The target is ubiquitin thioesterase OTU from Rhodymeniophycidae.

Target sequence: MAIPSRRFIVFSPTPQVPFANRLAYTSRRLLSLAFNQPPIQPVRASSLQVVPVRGDGRCLYRAIAKGLANSEGRRLTENLERADADALRSLAWKAICVDRTKEFAAKHVIEGSISSYCRQMRAPTFYAGEAEMLALVDVLKVPIKVYLNHGGELRNIVTYGEKYKKRKGRLSRDIAVRVLYANGNHYDALVPR

Starting minibinder sequence: EKYGLYSAIALVDIAPEEERKKVVELMKEAYRKGEVSRERLADAIEIIQNPEAKEELRRFLEE

All structures here, and the effect of every swap, are computed rather than measured.

The first candidate makes the swaps V12->I/K22->E in the starting design, which serves as the initial template. Neither binder residue, V12 in helix 1 or K22 in helix 2, keeps a steady contact with the target. Compared with the template, the candidate is predicted to bind more tightly. The new side chains also lack steady contacts, but the binder shifts, and its D43 gains a salt bridge with target K166. The benefit is probably indirect and cannot be assigned to either swap alone. Both are carried forward in the new template.

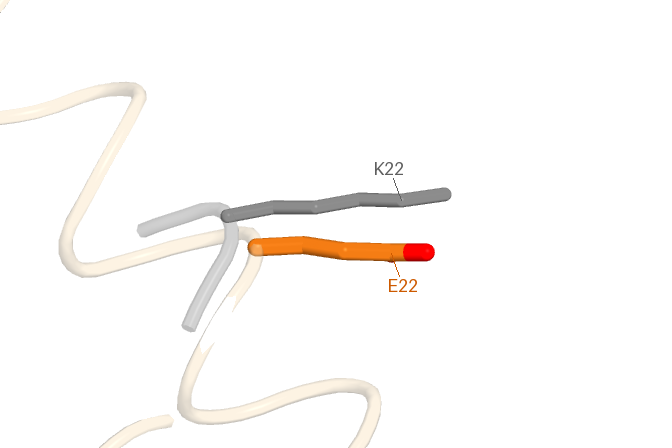
K22->E, with the old side chain gray and the new one orange; target residues are blue in close-ups, but none is near enough to appear here. Dashes in these pictures mark polar contacts in a single prediction; only those that persist from model to model count as bonds in the text.

The next candidate carries Y6->F. In helix 1, binder Y6 lies against target L68, D84 and L140 and forms a hydrogen bond with target E72. The prediction places the swap far below the template, with no reliable binding pose. Phenylalanine keeps the ring and lacks only the hydroxyl, which suggests that the hydrogen bond helps to anchor the binder.

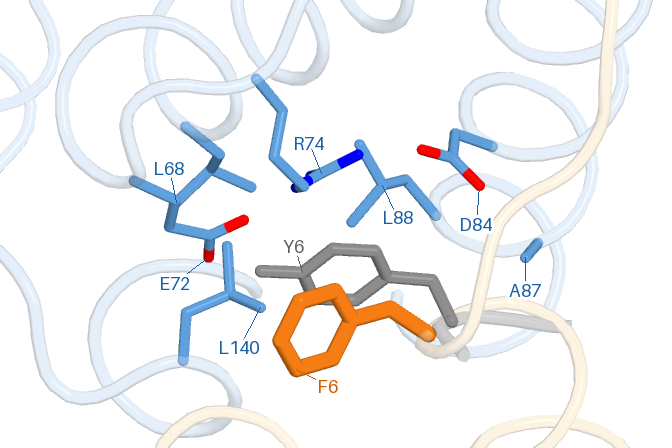
Y6->F, laid onto the template's pose, among target L68, E72, D84 and L140.

The swap G4->N alters a binder loop residue that grazes target L80 and D84. With it, the modelled association seems to deteriorate sharply, and the binder's placement becomes uncertain. There may be too little room for a side chain here, or the loop may need a backbone shape that glycine adopts more easily.

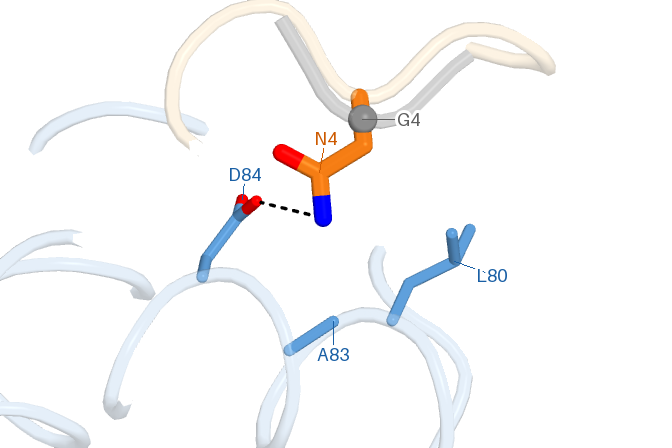
G4->N beside target L80, A83 and D84.

In the same binder loop, K2->R replaces a lysine that has no steady partner on the target. This swap produces looser predicted binding than the template. The arginine brushes target L80, the pose shifts, and binder D43 trades its salt bridge with target K166 for one with target R170. Since the positive charge is preserved, the cost may lie in this repositioning.

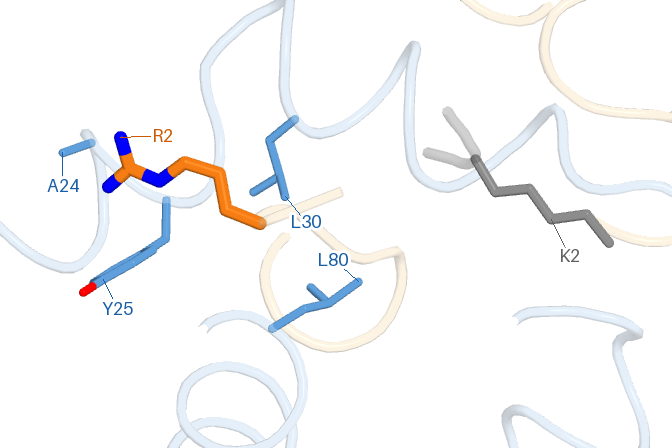
K2->R near target A24, Y25, L30 and L80, with the old binder laid onto the new pose.

The candidate K2->Q/S7->E changes that lysine together with binder S7, which lightly touches target A83 and A87 from helix 1. It ranks far below the template in the prediction and yields no dependable pose. A long, charged glutamate may fit poorly beside two alanines, although its effect cannot be separated from the loss of the lysine.

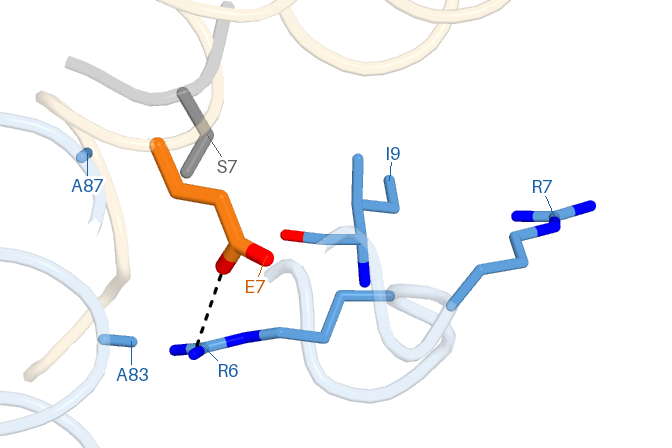
S7->E with target R6, R7, I9, A83 and A87.

In K2->F/E39->K, the lysine is replaced along with binder E39, a helix 3 residue in marginal contact with target R173. The computed association seems to weaken greatly, leaving no trustworthy contacts to inspect. A positive charge near R173 could be repelled, and an exposed phenylalanine could unsettle the loop. Either swap or both may be responsible.

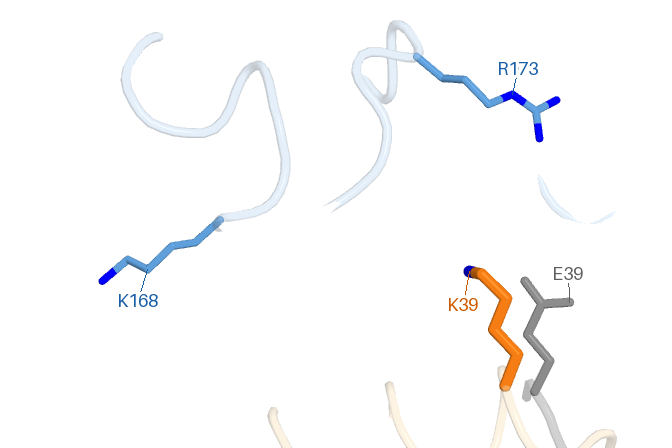
E39->K near target K168 and R173.

The swap D43->E lengthens the binder's helix 3 aspartate, which forms the salt bridge with target K166. Relative to the template, the candidate is predicted to bind much more loosely, and no clear pose emerges. Glutamate has the same charge and just one more methylene group, so the reach and geometry of the side chain appear to matter here.

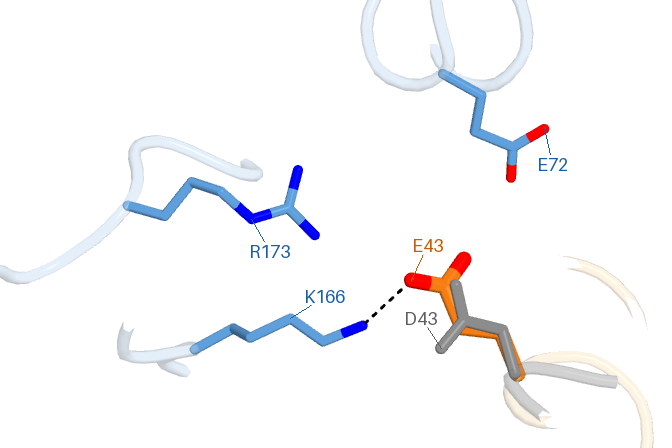
D43->E with target E72, K166 and R173.

Also in helix 3, R40->S removes a binder arginine that rests against target R74 despite their like charges. The prediction puts this candidate far below the template and cannot place it with confidence. Arginines can stack their flat guanidinium groups, especially with an acid nearby, and in the starting design R40 forms a salt bridge with target E72. Serine is probably too short to reach either partner.

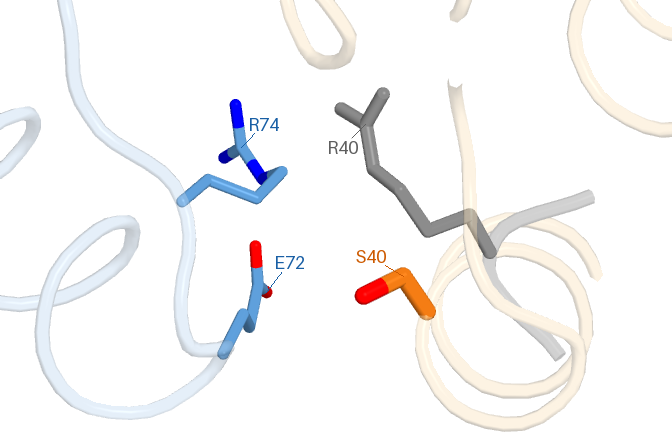
R40->S beside target E72 and R74.

The candidate K2->D/A10->K reverses the charge of the binder's loop lysine and replaces binder A10, which sits against target A87 and L91 from helix 1. With these swaps, the modelled association seems to deteriorate severely, and the pose is left in doubt. A lysine in place of a methyl group would bring both bulk and charge to a close, nonpolar contact. That is a plausible cause, but the new aspartate may contribute as well.

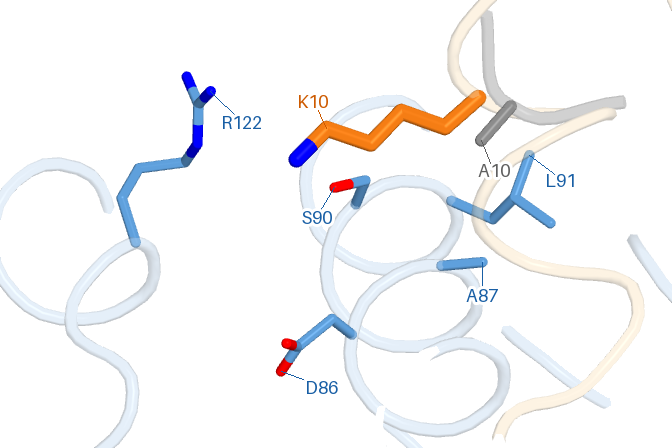
A10->K, laid onto the template's pose, near target D86, A87, S90, L91 and R122.

The swap R40->E returns to the binder arginine that lies against target R74 and gives the position the opposite charge. Compared with the template, it produces far looser predicted binding, again without a reliable pose. Removing the like-charge pair thus helps with neither serine nor glutamate. Both results suggest that the site suits arginine's length and flat end, and glutamate may also be repelled by target E72.

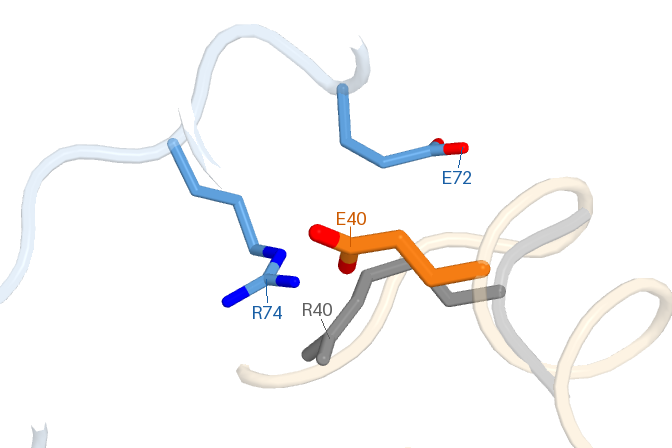
R40->E beside target E72 and R74.

Next, D13->P/D43->M replaces two binder aspartates. D13 in helix 1 leans on target K94, while D43 in helix 3 pairs with target K166. The calculation ranks the candidate far below the template and offers no credible pose. Each swap takes a negative charge away from a target lysine, and proline, which lacks a backbone amide hydrogen, may also distort helix 1. How the loss divides between the two swaps is unknown.

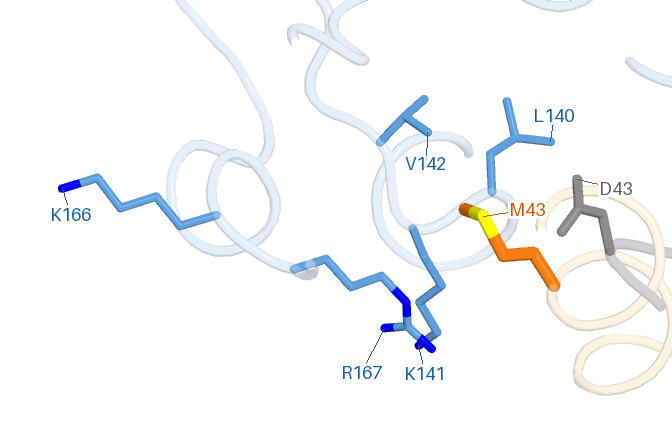
D43->M with target L140, K141, V142, K166 and R167.

Both swaps in A10->L/D13->N fall on one face of binder helix 1, where A10 meets target A87 and L91 and D13 meets target K94. The predicted association seems to become much weaker, and the binder has no well-defined position. Leucine is nonpolar like alanine, but its bulk may hold the helix away from the target. Asparagine keeps roughly the shape of aspartate while giving up the charge that complements K94. Either effect could account for the result.

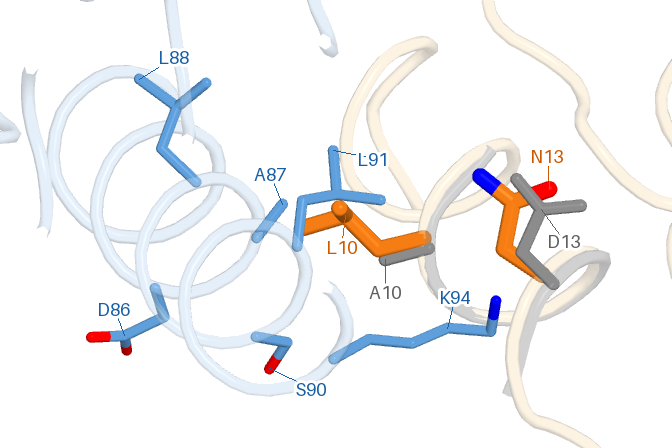
A10->L/D13->N, laid onto the template's pose, with target A87, S90, L91 and K94.

The swap I47->Y changes a binder helix 3 residue that nestles against target V139 and L140. Binding is expected to be much looser than the template's, and no convincing pose is found. Isoleucine offers a compact hydrocarbon surface to these two aliphatic residues. Tyrosine's longer, rigid ring and polar tip probably cannot settle into the same space.

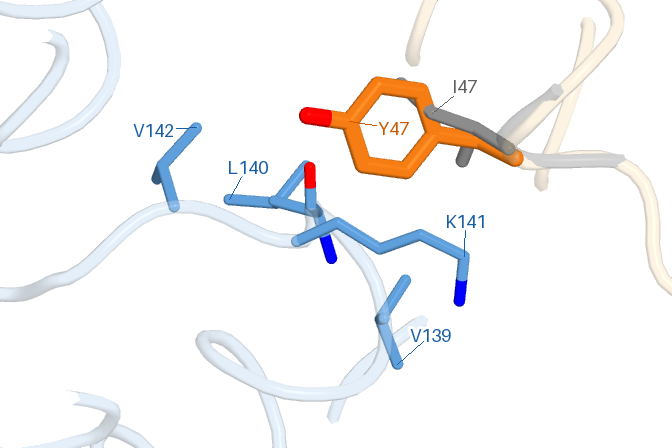
I47->Y, laid onto the template's pose, beside target V139, L140, K141 and V142.

In binder helix 2, V23->A trims a valine that has no lasting contact with the target. The prediction places this candidate above the template. The alanine makes no steady contact either, so the contacts do not explain the gain. Alanine favors helices more than valine does, and it may steady helix 2 or alter how the binder's helices fit together. The swap joins V12->I/K22->E in the template.

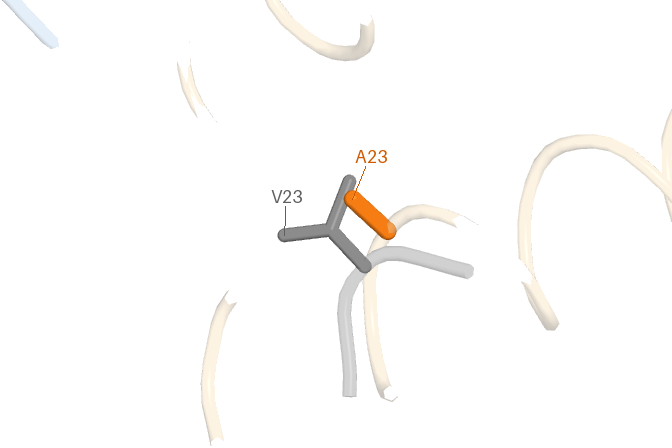
V23->A, with no target residue close enough to be drawn.

The candidate L11->R replaces a leucine in binder helix 1 that lies against target P4. With this swap, the modelled association seems to improve. The arginine has no steady target partner. Elsewhere, binder A10 regains the contact with target A87 seen in earlier templates, and binder E39 loses a salt bridge with target K168. Releasing P4 may let helix 1 sit better against the target, although these mixed changes give no firm explanation. The swap is carried forward into the template.

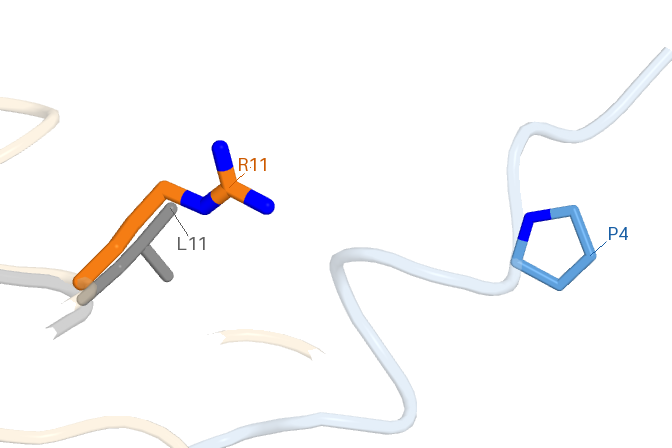
L11->R near target P4.

The swap A10->E alters only the binder alanine that faces target A87 and L91. Compared with the template, it produces looser predicted binding. The glutamate still touches A87, and it lies against target S90 and forms a hydrogen bond with it, but the contact with L91 is gone. The new bond apparently does not repay the lost nonpolar packing and the cost of partly burying a charge. A preference for a small residue here would also fit the candidates with lysine and leucine, though each of those has a second swap.

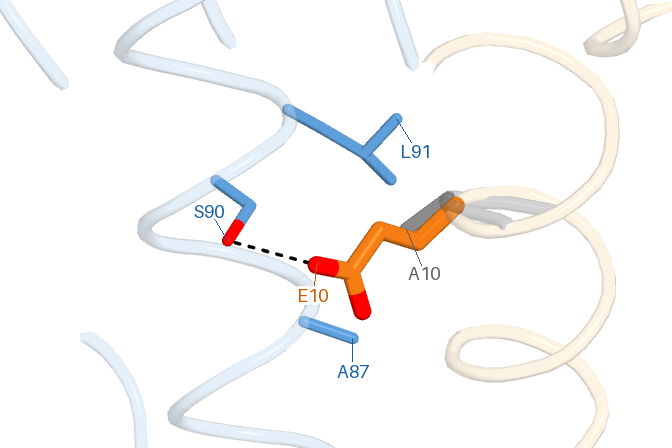
A10->E with target A87, S90 and L91.

The candidate Y6->W/I47->V enlarges one binder side chain and shortens another. Y6 contacts target L68, D84 and L140 and donates a hydrogen bond to target E72, while I47 rests on target V139 and L140. The prediction puts the pair far below the template, with no pose that can be trusted. Tryptophan, like phenylalanine, lacks the tyrosine hydroxyl, and it may also crowd the site. Valine may fall short of its nonpolar partners. Since both positions meet L140, the two swaps could disturb the same patch, and neither can be blamed alone.

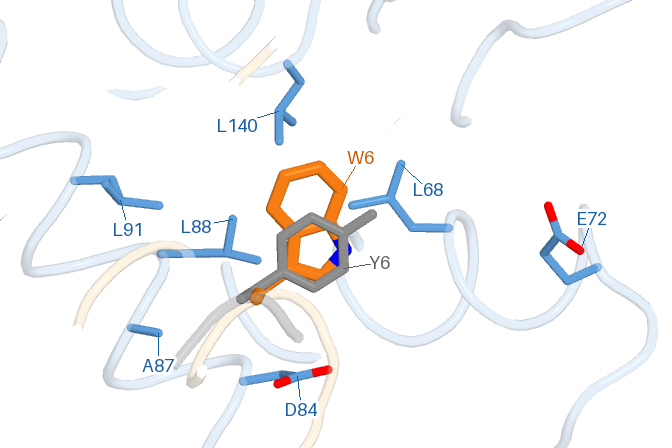
Y6->W among target L68, E72, D84, A87, L88, L91 and L140.

The best design overall carries V12->I/K22->E/V23->A/L11->R. It is predicted to bind far better than the starting design, and its interface is modelled with confidence.

Final sequence: EKYGLYSAIARIDIAPEEERKEAVELMKEAYRKGEVSRERLADAIEIIQNPEAKEELRRFLEE

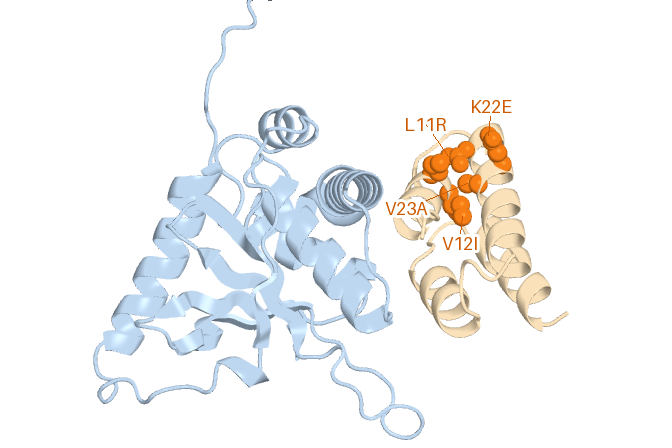
The whole final complex, with the target pale blue, the binder pale orange and the side chains that differ from the start shown as orange spheres.

The predictions favor a binder that meets this target with helices 1 and 3. In helix 1, they favor tyrosine at position 6, with its ring against target L68, D84 and L140 and its hydroxyl bonded to target E72. A small alanine at position 10 fits target A87 and L91, and binder I9 adds nonpolar contact with L91. Binder D13 and I14 lie against target K94, with I14 also reaching target S90. In the final model, binder S7 forms a hydrogen bond with the backbone of target A83, while in the binder's loops E1 touches target R74 and Q49 bonds to K94.

In helix 3, the predictions favor arginine at position 40, beside target R74 and paired with target E72, and a compact aliphatic isoleucine at position 47 against target V139 and L140. They also favor keeping binder D43 and the loop residue G4, although neither is among the main contacts of the final model. They disfavor losing the hydroxyl at binder position 6, adding bulk or charge at position 10, putting a large ring at position 47, and trading R40 for a short or acidic residue. Even conservative swaps can be costly at this interface, and the predicted gains all come from swaps whose new side chains make no steady contact with the target.